The target is a DUF2218 domain-containing protein from Microbacteriaceae: MLALTATVRPTDSSLPLVLLRERLHRFEHVPVAPNRTMVLIQGVGRVLVRDEVTTLRLDAVARYEDMLDTIRAVITKEVAGSVLPESRDGLTLTWERPHTVPVELR

The starting binder is a nanobody: QVQLVESGGGLVRTGGSLRLSCAASGSILFDNPVKWYRQAPGLQREWIATIGFFGRTKYASSVEGRFTGSRENEETVYLYLNNLEPEDTAVYYCEVNDNYRGKNYWGQGTQVTVSS

Backbone model:
């Protein structure tokens, strides 16, 4: 299994982060802890959404690199869709390769 | 190469129970549902169950309430057949549709025979 981690931070207000949480819940999902939700992108992989109040951390796992690339594209689209067209409120999205994978994704 | 193998079939009397297994290689069950089908002699293959995620499973009306599917792990899915009737006699198949790779995988089937 291959993994990537995203960190999503608001630039101004937290409204886009709230909208992102709601958009991610449009995928098949289940809560796994009070601040952790498992999201399934069927046929592609899984994403653990960790709500850290002022940030969201997204741990993506997939079988292959091209599937992980697809998850990255999906998340990028959902982040962009969480920002209102004429608002100054936005989100920053950064990716990294994690050293370890959360137990919920193993 | 991904392979699917069904097992657990056999001969049982009416009212009996069996547990079928679908074993998959290549971690394909991590992100794909497993579909169960059956084919009785002279009939077309019939969908009977889809084993999804997070405890979500769907059944054909002909088997709902009697059959139960579950995931054991990333490589194995079970289908529990309860209160079996002679009309349940068939070869049972599991299928995985990997639309991302454009491939469809089937097992070779396992025979279930229900006697009166």
């Amino acid at each position: 299994m291959l993994a990537l981690t995203a960190t999503v931070r608001p630039t101004d207000s937290s409204l886009p982060l709230v909208l992102l949480r709601e958009r991610l819940h449009r995928f098949e999902h289940v809560p796994v802890a009070p601040n952790r939700t498992m999201v399934l992108i069927q046929g592609v992989g899984r994403v653990l959404v960790r709500d850290e109040v002022t940030t969201l951390r997204l741990d993506a796992v997939a079988r292959y690199e091209d599937m992980l690339d697809t998850i990255r594209a999906v998340i990028t689209k959902e982040v962009a869709g969480s920002v209102l067209p004429e608002s100054r409120d936005g989100l920053t999205l950064t990716w990294e390769r994690p050293h370890t994978v959360p137990v919920e994704l193993r | 190469q991904v392979q699917l193998v069904e097992s657990g079939g056999g001969l049982v009397r009416t009212g009996g129970s069996l547990r079928l297994s679908c074993a998959a290689s290549g971690s394909i069950l991590f992100d794909n549902p497993v579909k169960w089908y059956r084919q009785a002699p002279g009939l077309q293959r019939e969908w009977i169950a889809t084993i999804g995620f997070f405890g979500r499973t769907k059944y054909a009306s002909s088997v709902e309430g009697r059959f139960t599917g579950s995931r054991e792990n990333e490589e194995t899915v079970y289908l529990y057949l309860n209160n079996l009737e002679p009309e349940d006699t068939a070869v049972y198949y599991c299928e995985v549709n990997d639309n991302y790779r454009g491939k469809n995988y089937w097992g070779q089937g396992t025979q279930v025979t229900v006697s009166s």

The site spans target strands (H29, V30, M38 to I41, V44 to R46, V61), loops (M1, E28, Q42, G43, R63, Y64) and helices (D66, M67, T70, L105). Numbering runs sequentially along each chain, without an antibody scheme. Every structure and binding effect here is a computed prediction, not a measurement. Each round makes swaps in the running best, initially the starting nanobody.

What do F53V in CDR2 and Y100F in CDR3 do to the predicted strength of the complex? Nothing notable, so neither is kept. Like the phenylalanine before it, V53 rests against target L40, and it adds a backbone hydrogen bond to target E28. F100 still touches target V44, M67 and T70 but loses the tyrosine's hydrogen bonds to T70 and the D66 backbone. Elsewhere, binder D31 loses its salt bridge to target R63 while binder F54 reaches target V39. Gains and losses may cancel.

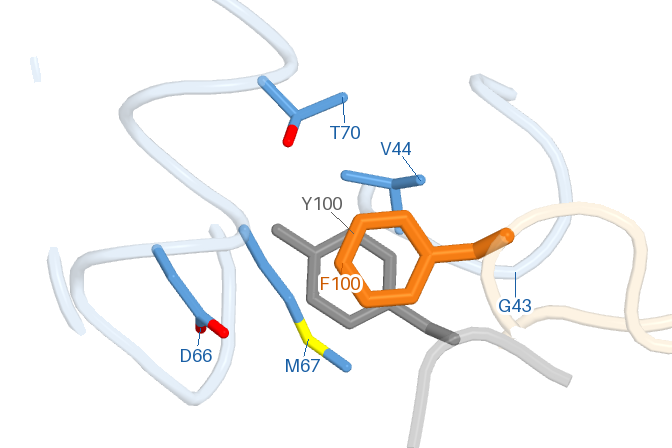
Y100F beside target V44, D66, M67 and T70, with the old side chain gray, the new one orange and the target's residues blue. Dashes in these pictures mark polar contacts in a single prediction; some don't hold up in repeat predictions, and the text doesn't count them.

What's the predicted effect of N99D and Y100F, both in CDR3? Negative. Binder N99 has no steady contact to lose, whereas Y100 gives up the hydroxyl it can offer the target's helix at D66 and T70. The variant cannot be placed reliably, and the blame cannot yet be divided.

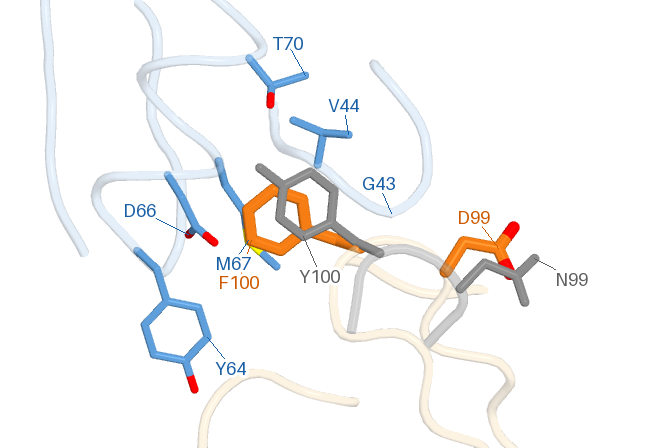
Y100F and N99D on the earlier pose, near target V44, Y64, D66, M67 and T70.

Is the nanobody predicted to be a worse binder after Y100F alone? Yes, it binds worse in the model, and its position is uncertain. Only the hydroxyl is removed, so its hydrogen bonding at target D66 and T70 probably matters. This also suggests that F53V offset a loss in the first round.

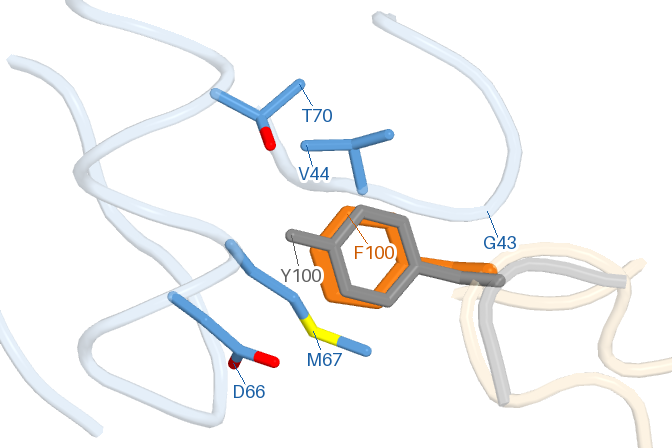
Y100F on the earlier pose, among target V44, D66, M67 and T70.

Do N99D and R101Y in CDR3 leave predicted binding intact? Yes, and they improve it greatly, so both enter the running best. Binder residue 99 still has no steady partner. R101 lay against target Y64 and formed a salt bridge with D66; Y101 keeps Y64, hydrogen-bonds to D66 and also reaches M67. A ring with a polar tip seems suited to this mixed surface, though this round does not separate the swaps.

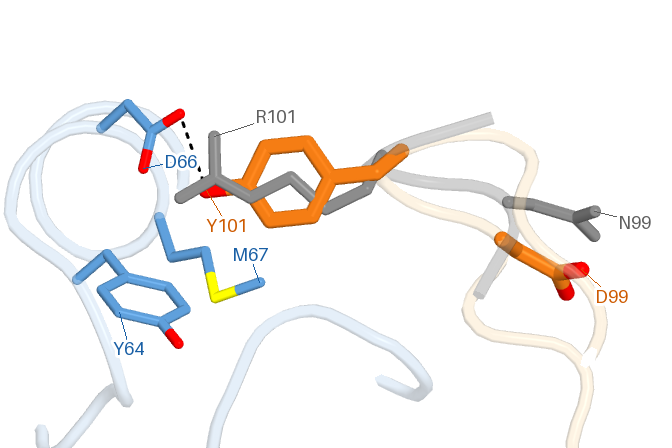
R101Y and N99D, with target Y64, D66 and M67.

Does modelled binding survive F54M in CDR2 and Y101W in CDR3 intact? No, it weakens sharply, and no dependable arrangement emerges. Binder F54 spreads across target E28, H29, V30, M38 and L40, a patch that flexible methionine may cover poorly. Tryptophan at 101 is bulkier and lacks tyrosine's hydroxyl for target D66. Either swap could be responsible.

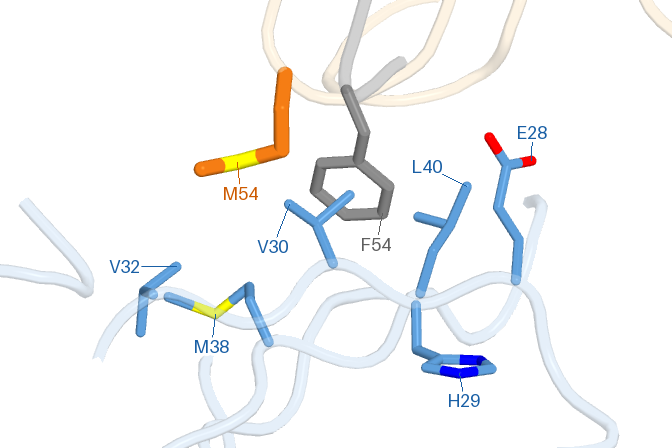
F54M against target E28, H29, V30, M38 and L40.

What do S27T and L29R in CDR1 do to the complex's computed strength? They weaken it greatly, leaving the geometry unresolved. Binder S27 touches target R63, and L29 only grazes target R46. A new arginine near these positive residues could be repelled, although threonine's extra methyl group may also play a part.

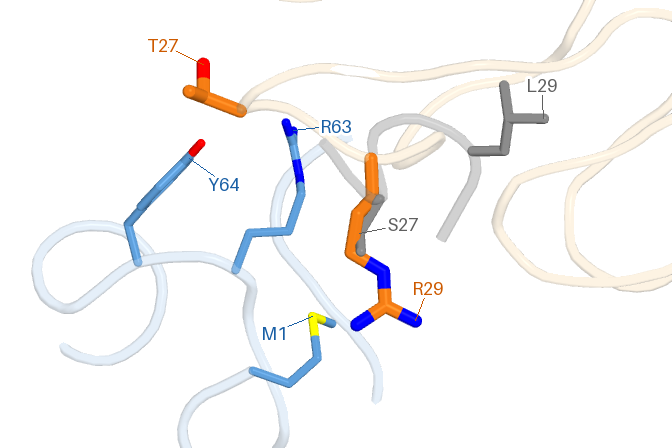
S27T and L29R on the earlier pose, near target M1, R63 and Y64.

What's the predicted effect of F30A in CDR1 on binding? Strongly negative. Binder F30 lies against target M1, G45, R46 and V61, with a backbone hydrogen bond to R46. The alanine variant has no trustworthy placement, presumably because a methyl group cannot fill the ring's space.

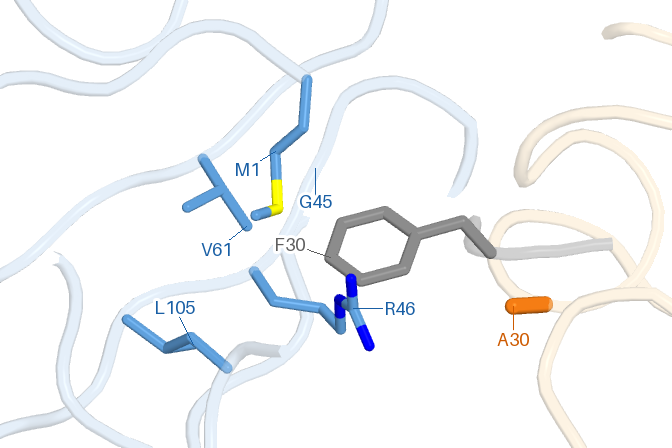
F30A beside target M1, G45, R46, V61 and L105.

Is this a worse binder after R56G in CDR2 than the running best is? Yes, it is predicted to bind far worse. Binder R56 forms a salt bridge with target E28 in the starting design, but only brushes it in the running best, as does glycine. The contacts do not explain the loss; a looser loop or weaker long-range attraction might.

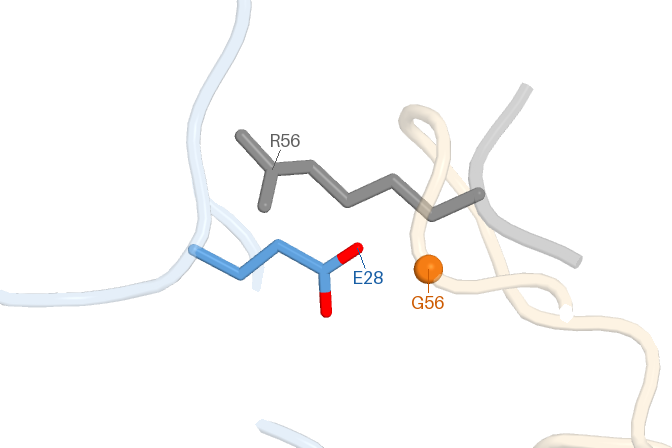
R56G near target E28.

Do D98G and Y100E in CDR3 leave computed binding intact? No, they impair it severely, and the binder's location is unclear. Glycine removes the salt bridge from binder D98 to target R63. Glutamate replaces the ring that covers target V44, M67 and T70, and brings negative charge toward target D66. Both are plausible costs.

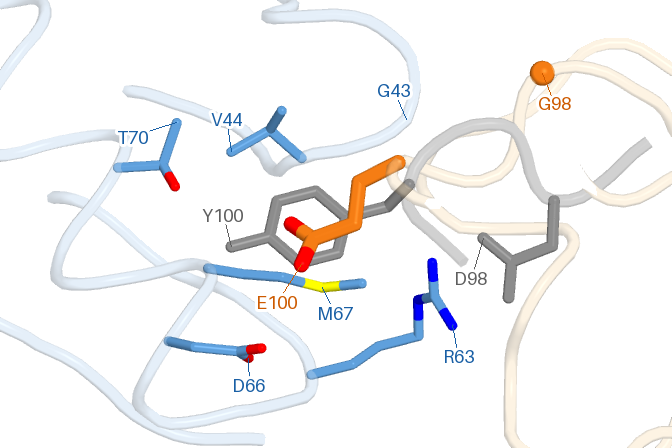
Y100E and D98G, with target V44, R63, D66, M67 and T70.

Does predicted binding survive D31E in CDR1 and D98S in CDR3 intact? No, it weakens greatly, with no settled binding mode. Both binder aspartates pair with target R63, and D31 also fits against target G43 and V44, bonding backbone to backbone with G43. Serine drops a charge, while glutamate may be too long for that fit. Their separate effects are unknown.

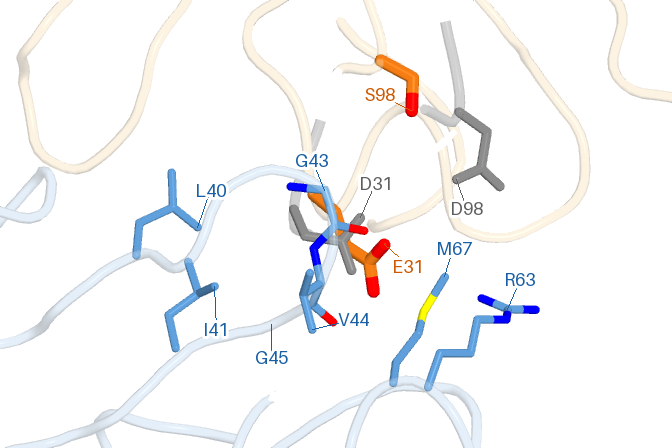
D31E and D98S around target G43, V44, G45 and R63.

What do F30Y and D31W in CDR1 do to the modelled strength of the complex? They weaken it greatly, and the new contacts cannot be read reliably. Tyrosine adds a hydroxyl to the ring beside target M1 and V61. Tryptophan puts a bulky, uncharged group where aspartate pairs with target R63. Crowding or the lost salt bridge could account for the result.

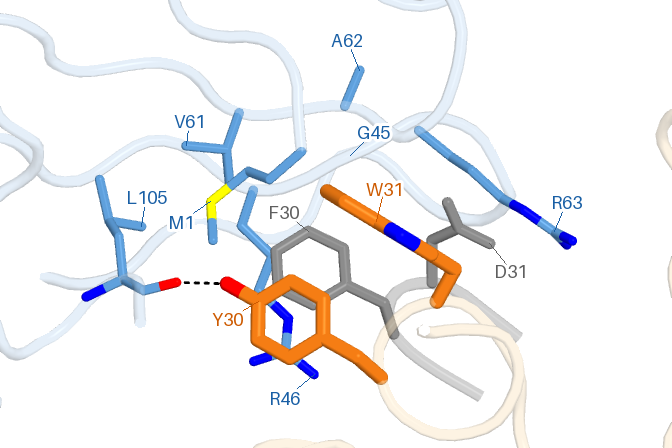
D31W and F30Y near target M1, G45, R46, V61 and R63.

What's the predicted effect of F53V alone in CDR2? Strongly positive, and it joins the running best. Valine keeps the contact with target L40, while binder F54 gains target V39 and R46, and binder D31 gains target G45. The smaller side chain seems to let its neighbours settle closer, which fits the suspected compensation for Y100F in the first round.

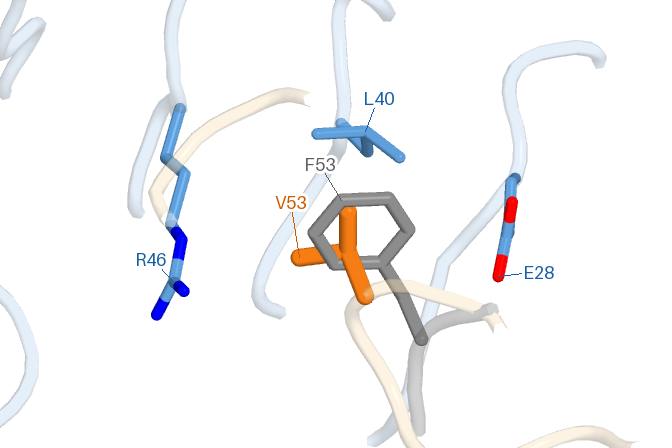
F53V with target E28, L40 and R46.

Is the nanobody expected to bind worse after S27R in CDR1? Yes, far worse, and its placement becomes doubtful. Binder S27 sits against target R63, so the swap probably brings like charges together, beside the arginine that binder D31 and D98 engage.

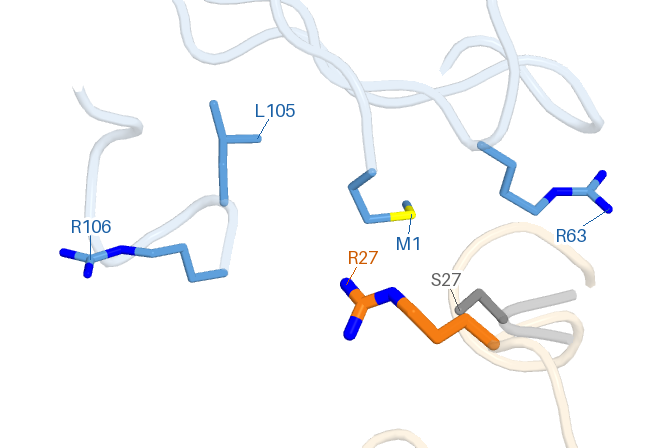
S27R on the earlier pose, near target M1, R63, L105 and R106.

Does Y101K in CDR3 leave predicted binding intact? No, it impairs it. Lysine keeps the contact with target Y64 but loses M67 and the contact and hydrogen bond with D66. Although it could in principle pair with that aspartate, no salt bridge appears, suggesting that shape matters more here than opposite charge.

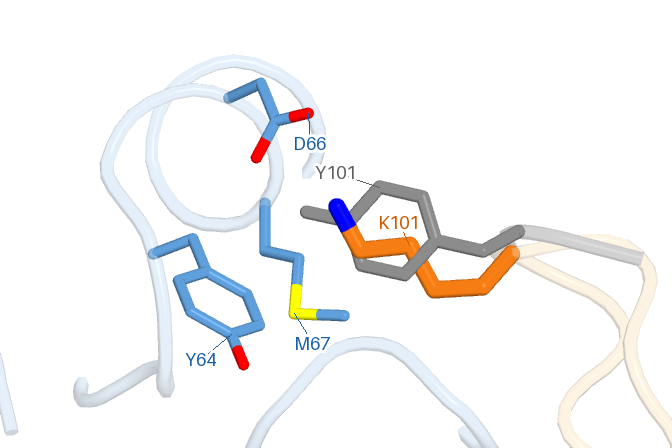
Y101K beside target Y64, D66 and M67.

Does computed binding survive S27Y in CDR1 intact? Yes, but with no real gain, so serine stays. Tyrosine keeps target R63 and adds M1, while binder D31 slips off target G45 and binder Y101 no longer presses against target D66. Since a large neutral residue is tolerated, arginine's trouble here is more likely charge than size.

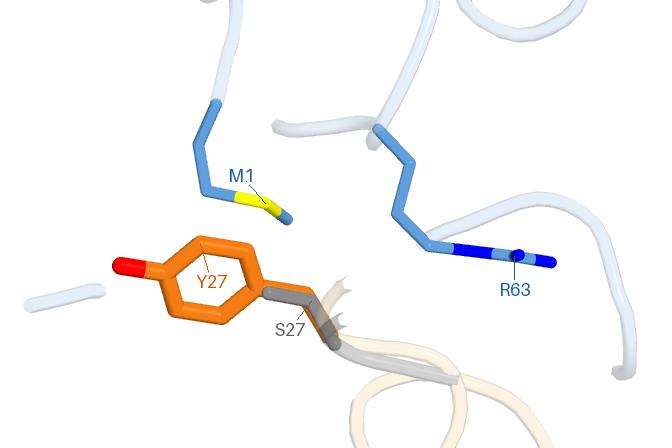
Y27 from the S27Y swap, with target M1 and R63.

What does F30I in CDR1 do to the complex's predicted strength? It weakens it greatly. Isoleucine retains only target M1, losing G45, V61 and R46, including the backbone hydrogen bond. Binder D31 and F54 also lose their contacts with target G45 and R46, respectively. A branched side chain apparently cannot seat the loop as the flat ring does.

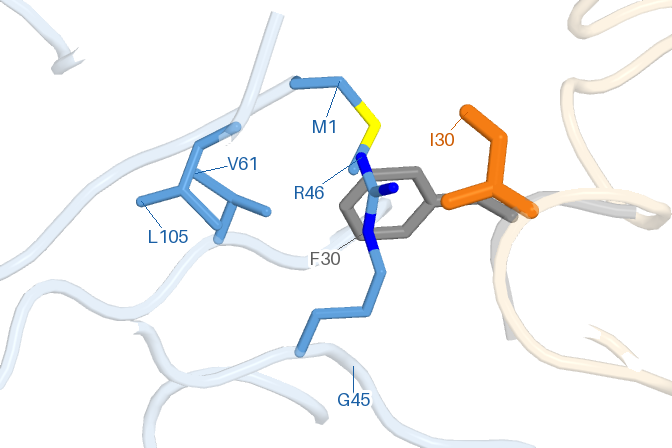
F30I among target M1, G45, R46 and V61.

What's the modelled effect of Y101R in CDR3 on binding? Strongly negative, with no convincing docked arrangement. The swap restores the original arginine in place of the ring spanning target Y64, D66 and M67. Because binder D99 stays, this isolates the tyrosine's value and suggests it drove much of the earlier joint gain.

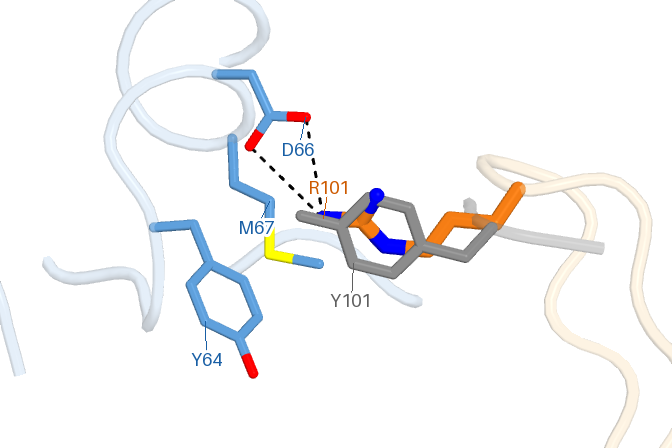
Y101R with target Y64, D66 and M67.

Is the nanobody a worse binder after F30L in CDR1? Yes, it is predicted to bind far worse. Leucine keeps target R46, with its backbone hydrogen bond, and V61, and adds A62, but loses M1 and G45. Target R46 also loses its contact with binder F54 and its salt bridge with framework E74, though it is no longer close to the like-charged binder R71. As with alanine and isoleucine, being nonpolar seems insufficient without the ring's shape.

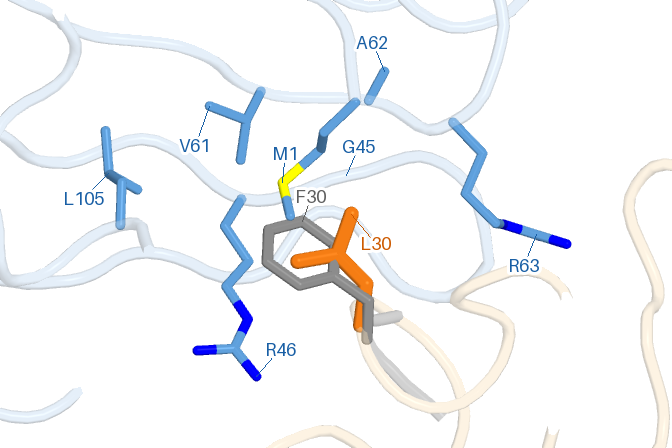
F30L beside target M1, G45, R46, V61 and A62.

The best design overall carries F53V, N99D and R101Y, and is predicted to bind far better than the start, with a confidently modelled interface: QVQLVESGGGLVRTGGSLRLSCAASGSILFDNPVKWYRQAPGLQREWIATIGVFGRTKYASSVEGRFTGSRENEETVYLYLNNLEPEDTAVYYCEVNDDYYGKNYWGQGTQVTVSS

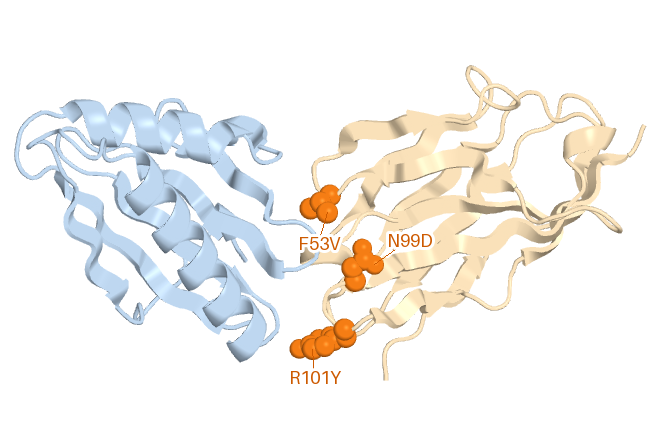
The final complex, with the target pale blue, the binder pale orange and the side chains that differ from the start as orange spheres.

For this target, the predictions favor phenylalanine at binder position 30, against target M1, G45, R46 and V61, and tyrosines at 100 and 101, combining ring contacts with hydrogen bonds around target D66, M67 and T70. They favor a small valine at 53 on target L40, beside the broad contact of binder F54. Binder D31 and D98 supply negative charge to target R63, as E74 does to R46. Those aspartates and F54 look worth keeping, though they are only changed in pairs of swaps, and D99 has no demonstrated benefit of its own.

The predictions disfavor aliphatic residues at binder position 30, removing the hydroxyl at 100, lysine or arginine at 101, glycine at 56, and arginine at 27, where neutral serine or tyrosine suits the neighbouring target R63.